# Designing a minibinder against AIMP2

The target is aminoacyl tRNA synthase complex-interacting multifunctional protein 2 (AIMP2), and the binder has 64 residues. All structures and binding outcomes here come from computation, not experiment.

Target sequence: MPMYQVKPYHEGSGSLRVELPTCMYRLPNVHGRTGSPAPSADHVQEASDPSLQALESHQDDILKRLYELKAAVDGLSKMIQTPDADLDVTNIIQADEPAALSTSTVDLNAMLGQDHGALKDIVINANPASPPLSLLVLHRLLCDHYKVLSSVHTHSAVRSVPANLLQCFGEQTRQQPRHEYQLGFTLIWKDVPKTQMKFSVQTMCPIEGEGNIARFLFSLFGQKQDAVNLTLIDSWVDIAIFQLKEGSSKEKAAVFRSMNSALGKTPWLVGDELTVADVVLWSVLRQTGGCGGMAPANVQKWMQACENLAPFHTALKLLQ

Starting design: GSSLEERIKELEEILDELERIKFILQSMLKKHPDNEEIKELIEEAQDMMDEAYELIRKMREFLQ

Predicted structure:
């Protein structure tokens, strides 16, 4: 029988309940019944600190609410899907067409304009050993443009994160109800080989790679560019990621020459406005030690122009 | 590890489950955009996630 509790009885508390044992998600031990192991080996487990006991009690409450939530969702799913829920033929067709829905454009527009009361939340997993400077710049640019609910957390598998990274969005979290915000932006410091981004409304695999994520985030500004400029911008982002960041000394030197030539004609890499090309290239230069005093003159001038912008300067200081 | 480290791992598992539930609810909301119960459950899931993240942060402070 469920030796689990019966409390706070929200129906179905244990009823169906053996689910707990069959669940792959090994929920924690939960039990006060520990009295059995007499005072555990390290009696320190005994959370004698009242503050710690309060945290553990709150965790137990969350666990109970999780089971109640799962039951509510299961019941709701059955009720909603009973009549016409299985018109999968139509959905299958649209799902394939919406492959054209490609996660980037159409779903984004739906998220930004059609949230139905649920805040769109962009979740980024990043390794604190190689913090994604370009995404920190883009976060600040987004905050200047939208009302953003920003959060930063650390995954349990990461042993330590410098305080500056833990506070990269400041200490404020939410000051208003979620519906007052236009966009959620959650950064999780996690031991991942590549930076990843997930959308709360997607079933797809995460988008991987700082360059791909930067392109996505910058698209939220709705900057208009003709097809030639869009191609140049995209090419610069690839150059930053594959030639400047990962390339040989010869490839890096070629990149600097190309940058210097482009910056001799326009103040930014592609024309008269800042683009994601500038954000990513600048970020890579700063994180790879840059060119130091060896940078061509136009590149040096351009780096200073970037750093005169508060989002760039502030993001760089967070990493120092 | 310590028992606090195990509790933090359990909170991470709770967070993973809440993310999955939120995804299911958001898919249901797309099909039923006027359903207030779905909206309320999404909000509850997010509140629980926020609380779990805060608990992890506070428990890590005890480990220091």

The binder is a pair of helices joined by a loop. Both lie along a target helix running roughly from Ser51 to Ile80, where binder residues Ile14, Leu18, Leu41, Met48 and Leu55 meet a largely hydrophobic surface. Other faces of the binder reach the target's Ser156, Arg178 and Lys198. Each mutant is compared with the working design, the best one so far.

## 1. Glu17 to Ile, Ala52 to Ser

Computed binding is essentially unchanged. Binder Glu17 forms a salt bridge with target Lys70, which Ile gives up while keeping target Leu66 and reaching Leu20 and Pro21. The new packing may offset the lost charge pair. Binder position 52 only grazes target Ile62, as Ala or Ser. Neither mutation is kept.

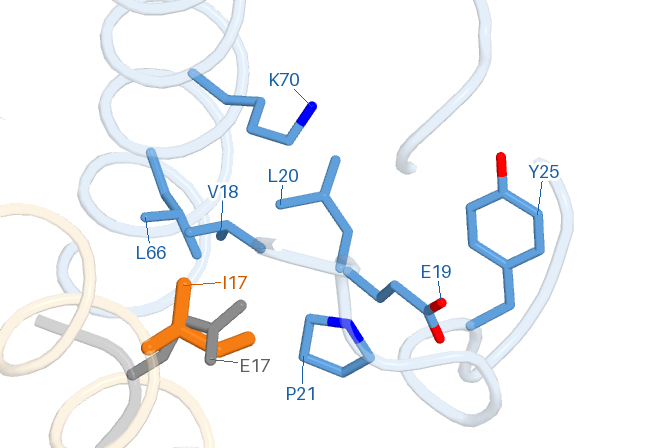
Glu17 to Ile near target Leu20, Pro21, Leu66 and Lys70, with the old side chain gray, the new one orange and target residues blue. Dashes in these pictures mark polar contacts in a single prediction; a bond that most other predictions lack is treated as absent in the text.

## 2. Phe23 to Leu

This mutation is predicted to leave stability about the same, and it is dropped. The binder's Phe rests against target Gln202 and Thr203, whereas the smaller Leu finds no lasting partner. That ring contact appears to contribute little.

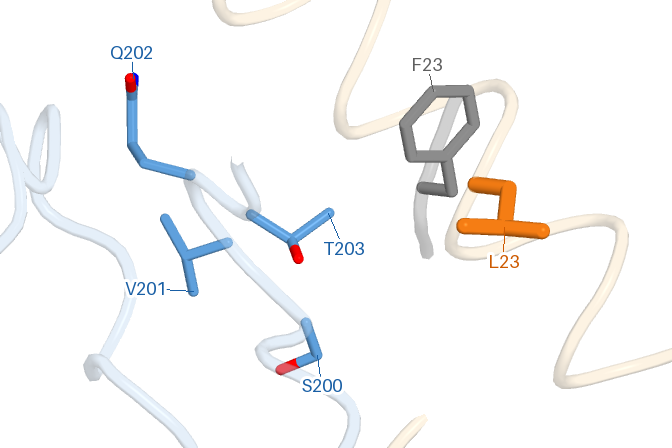
Phe23 to Leu beside target Val201, Gln202 and Thr203.

## 3. Ile14 to Phe, Glu51 to Ser

The pair is predicted to destabilize the complex and is discarded. Binder Phe14 touches target Leu63 and Leu66, just as Ile does. Binder Glu51 hydrogen-bonds to target His58 and pairs with Arg65, but the short, neutral Ser only packs against Ile62. Losing those polar links is a plausible cause, although the bulkier Phe may share the blame.

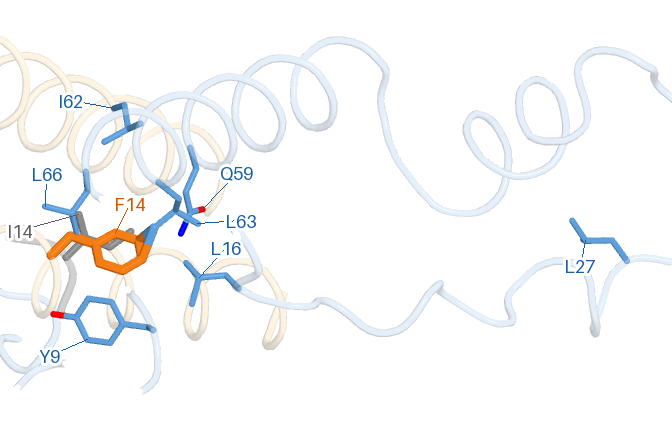
Ile14 to Phe with target Ile62, Leu63 and Leu66.

## 4. Glu10 to Gln

Computed binding holds steady. Both binder side chains hydrogen-bond to target Gln59, an interaction that needs no charge. The working design retains Glu10.

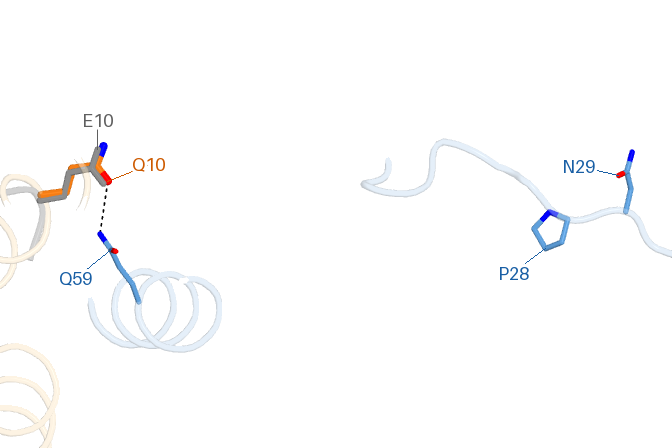
Glu10 to Gln next to target Gln59.

## 5. Phe23 to Val, Leu41 to Phe

No real change in stability is predicted. The binder shifts, and its Val23 meets target Val201 instead of Gln202 and Thr203. Binder Phe41 keeps target Leu69 and Ala72 and extends to Leu76, which binder Glu37 no longer touches. The ring seems to redistribute packing without improving it, and neither mutation is retained.

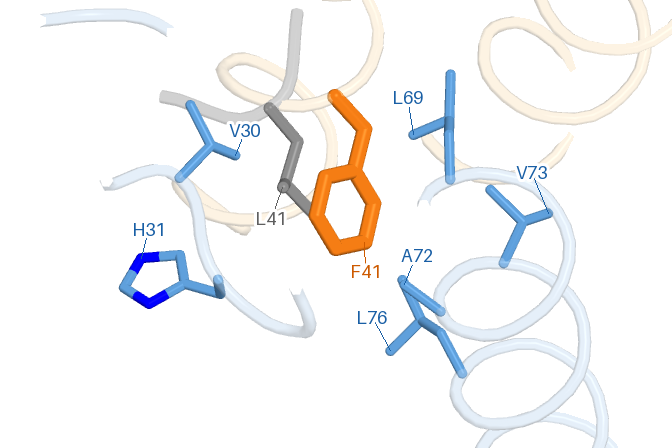
Leu41 to Phe against target Leu69, Ala72, Val73 and Leu76.

## 6. Ile38 to Leu, Tyr53 to Glu

Computed binding stays about level, so the working design stands. Binder position 38 contacts target Leu76 with either hydrophobic side chain. Replacing binder Tyr53 removes its packing against target His153, and in the shifted pose binder Glu12 lets go of target His155 and its hydrogen bond to Ser156. The contacts do not explain why these losses cost so little.

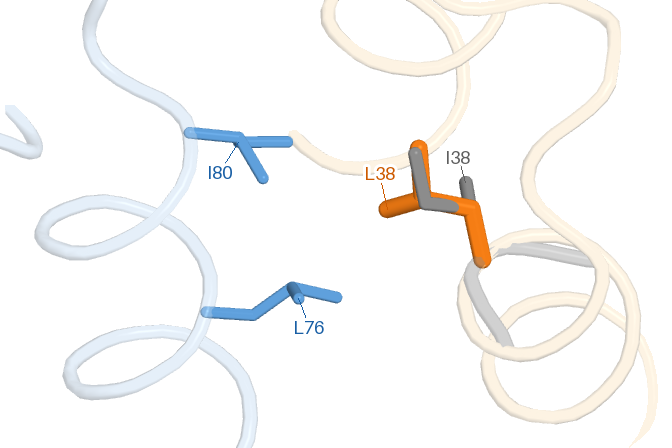
Ile38 to Leu near target Leu76 and Ile80, with the old binder superimposed on the new pose.

## 7. Glu17 to Thr, Glu44 to Ile

The complex is predicted to be about as stable as before. Two binder glutamates lose their salt bridges, Glu17 to target Lys70 and Glu44 to target Arg65. Thr17 touches target Pro21 and Leu66, while Ile44 merely brushes Leu69. A new bridge from binder Glu10 to target Arg26 may compensate. Both mutations are set aside.

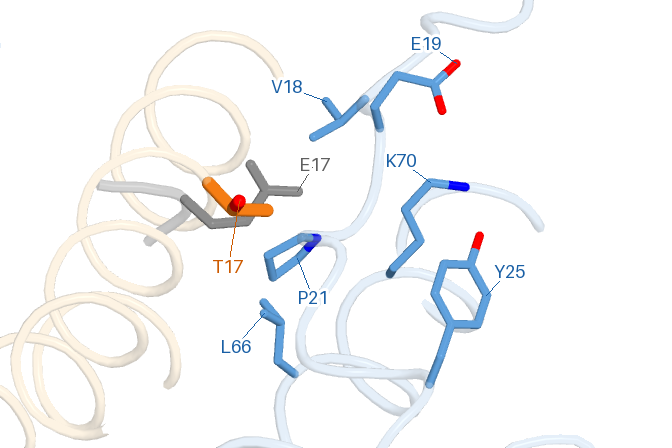
Glu17 to Thr among target Pro21, Leu66 and Lys70.

## 8. Lys31 to Ser, His32 to Asn

Computed binding hardly moves, and the mutant is not adopted. Near the binder's loop, Ser31 loses the faint contact that Lys makes with target Asn91, and Asn32 touches target Ile80 more lightly than His. These contacts look peripheral.

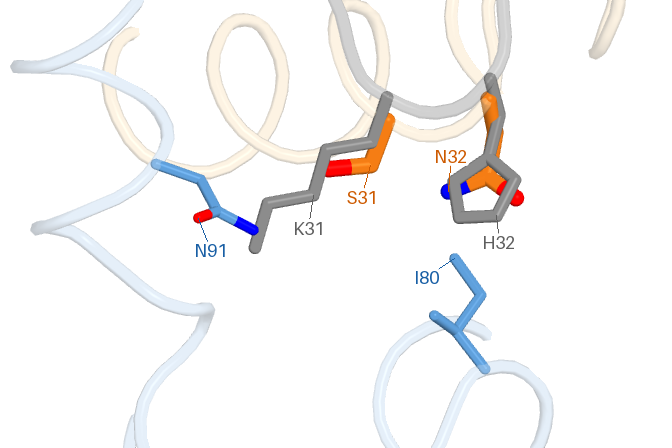
Lys31 to Ser and His32 to Asn, with target Ile80 and Asn91.

## 9. Glu12 to Asp, His32 to Asn

Computed binding goes up, and this mutant becomes the working design. Binder Glu12 lies against target His155 and Ser156, hydrogen-bonding to the latter's backbone. Asp, one carbon shorter, hydrogen-bonds to Ser156 without that packing, while binder Asn32 rests on target Ile80 as His does. Binder Ile56 also reaches target Ser156, though binder Arg60 loses its bonds to the backbone of target Val158 and Arg159.

The shorter acid may fit this target loop better. Asn32 brings no gain in mutant 8, but neither mutation is tested alone, so the credit belongs to the pair.

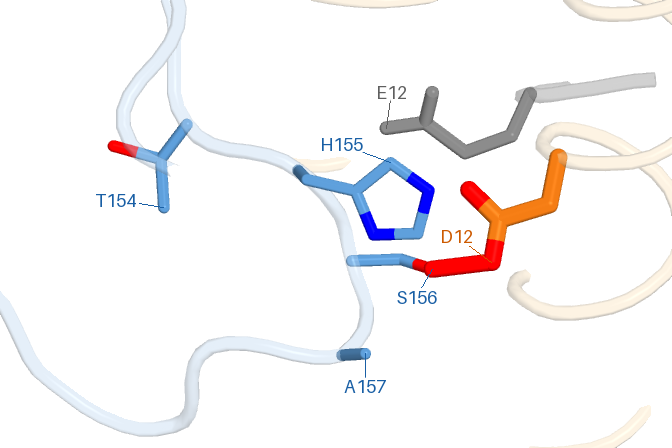
Glu12 to Asp beside target His155, Ser156 and Ala157.

## 10. Leu25 to Ser

Predicted stability is little affected. The small, polar Ser gives up most of the binder's contact with target Val73 at this position. Binder Leu41 now reaches that valine, perhaps covering for the loss. Leu25 stays.

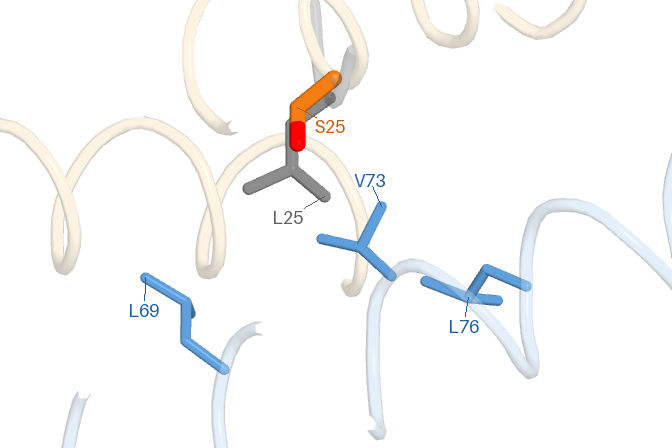
Leu25 to Ser facing target Leu69, Val73 and Leu76.

## 11. Glu40 to Asn, Phe62 to Lys

Computed binding remains much the same, and neither mutation is carried forward. Binder position 40 has no stable contact in either form. Binder Lys62 preserves the ring's packing against target Ser51, Leu52 and Leu55, adding a salt bridge to Asp49 and a hydrogen bond to Ser51. Its long carbon chain and charged tip seem a fair substitute for Phe.

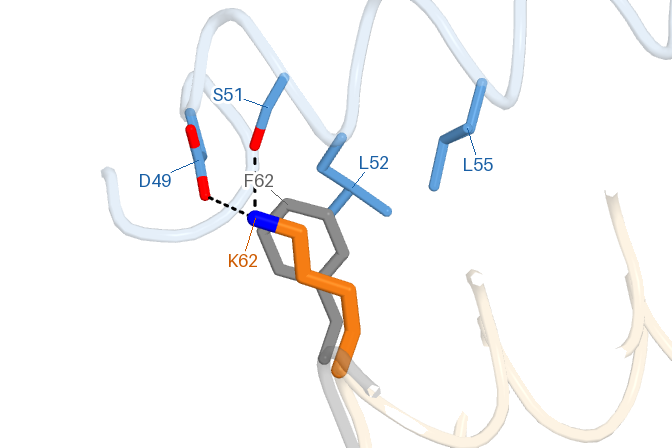
Phe62 to Lys with target Asp49, Ser51, Leu52 and Leu55.

## 12. Glu19 to Asp, Leu29 to Tyr

Computed binding goes down, so both mutations are rejected. Binder Glu19 forms a salt bridge with target Lys198, which the shorter Asp scarcely reaches. Binder Tyr29 keeps target His116 and adds Gly117, while elsewhere binder Glu43 loses its bridge to target Arg178. The broken charge pairs may explain the decline, but the two mutations cannot be separated.

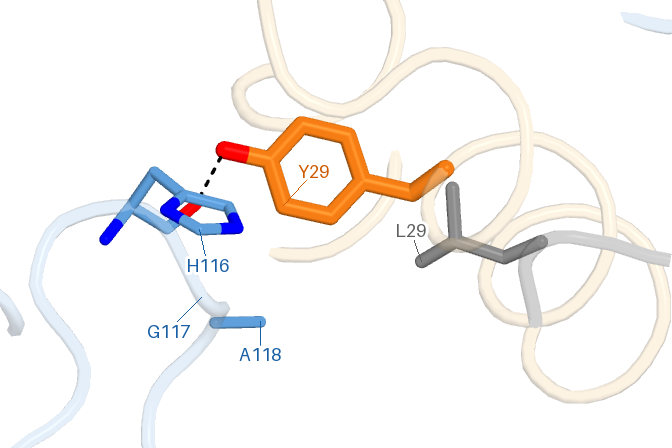
Leu29 to Tyr near target His116, Gly117 and Ala118.

## 13. Ala45 to Pro, Tyr53 to Leu

This combination is predicted to destabilize the complex and is not kept. Binder Pro45 presses more closely on target Leu69 than Ala does, but Leu53 loses the tyrosine's contacts with target His153 and Ile188. The pose moves, breaking the links from binder Asp12 to target Ser156 and from binder Glu19 to target Lys198.

Mutant 6 tolerates losing Tyr53, so proline is the likelier culprit, though unproven. It lacks the backbone NH needed for hydrogen bonding within a helix.

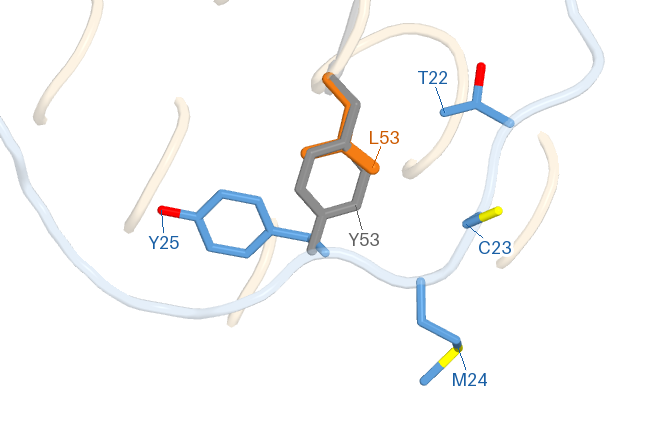
Tyr53 to Leu with target Thr22, Cys23, Met24 and Tyr25, the old binder superimposed on the new pose.

## 14. Leu11 to Phe

The mutation is predicted to stabilize the complex and joins the working design. Binder Leu11 and Phe11 both pack against target Gln59, but the flat ring may cover it better. Nearby, binder Arg7 gains hydrogen bonds to target Gln59 and the Glu56 backbone, while binder Glu10 loses its bond to Gln59. Whichever effect matters most, this single mutation accounts for the gain.

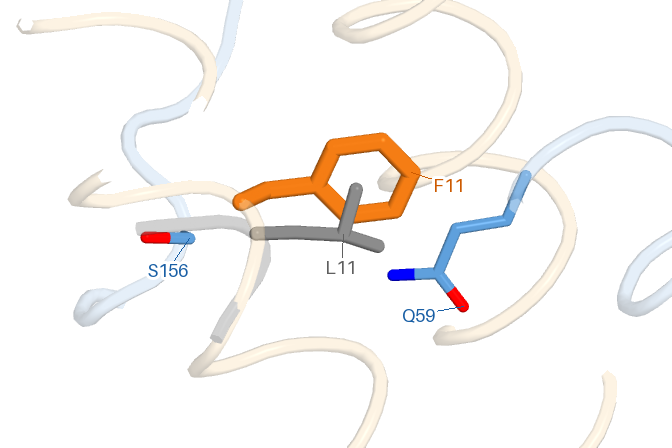
Leu11 to Phe with target Gln59 and Ser156.

## 15. Glu40 to Asn, Ala52 to Thr

Computed binding goes down sharply, and the mutant is abandoned. Local contacts offer no explanation: binder position 40 still has no steady partner, and position 52 still only skims target Ile62. Yet the binder shifts, and its Leu4, Glu5 and Arg7 lose links to target Leu52, Arg159 and the Glu56 backbone, respectively.

Asn40 is tolerated in mutant 11 and Ser52 in mutant 1. The larger, branched Thr may disturb packing between the binder's helices, though it is never tested alone.

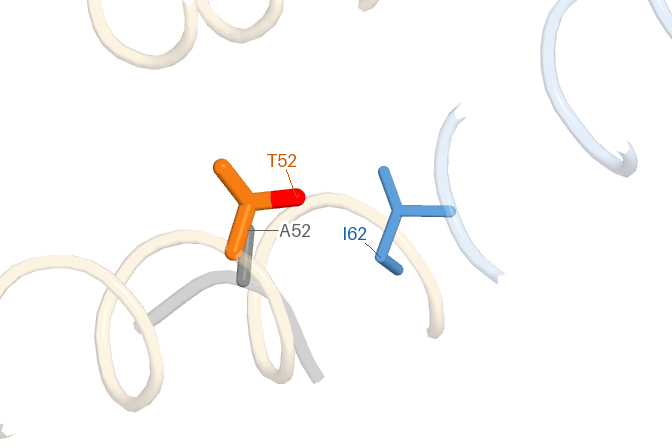
Ala52 to Thr beside target Ile62.

## 16. Gln46 to Arg

Computed binding shows no clear change. Binder Gln46 packs against target Arg178. The longer Arg also reaches target Leu119 and hydrogen-bonds to its backbone, but places a positive charge beside Arg178. Repulsion may cancel the benefit, and Gln46 remains.

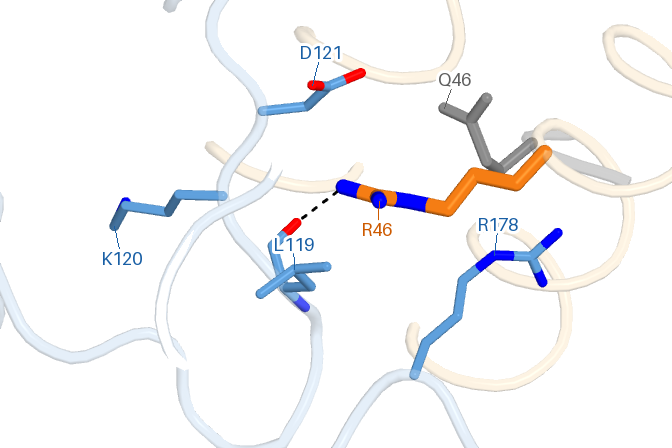
Gln46 to Arg among target Leu119, Asp121 and Arg178.

## What the target wants

The best design is mutant 14, which carries Leu11 to Phe, Glu12 to Asp and His32 to Asn. Its computed binding is far above that of the starting design, and its interface is modelled with confidence.

Final design: GSSLEERIKEFDEILDELERIKFILQSMLKKNPDNEEIKELIEEAQDMMDEAYELIRKMREFLQ

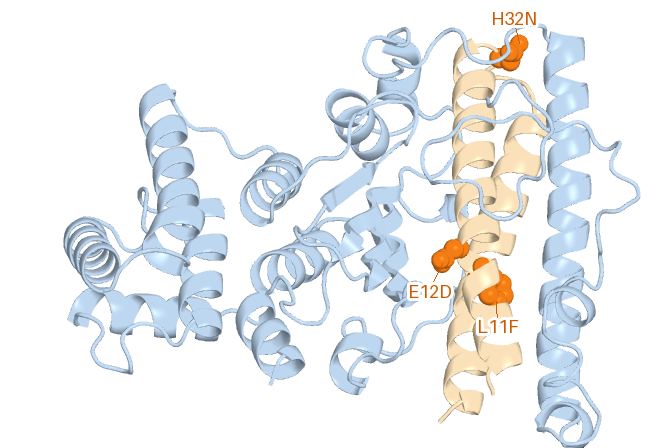
The final complex, with the target pale blue, the binder pale orange and the mutated side chains as orange spheres.

The predicted interface rests on hydrophobic binder residues, including Ile14, Leu18, Leu41, Met48 and Leu55, along the target helix from Leu55 to Leu76. The predictions favor an aromatic ring at binder position 11 against target Gln59, with binder Arg7 bonding nearby. They also favor the short acid Asp12 at target Ser156, together with Asn32 in the binder's loop.

Acidic binder side chains suit the target's positive charges: Glu51 meets Arg65, Glu19 meets Lys198, and Glu43, Asp47 and Asp50 gather around Arg178. Binder positions 10, 17, 23, 25 and 62 appear more forgiving. With the caution that each comes from a double mutant, the predictions argue against shortening binder Glu19 or Glu51, putting proline within a binder helix, or replacing the small Ala52 with Thr.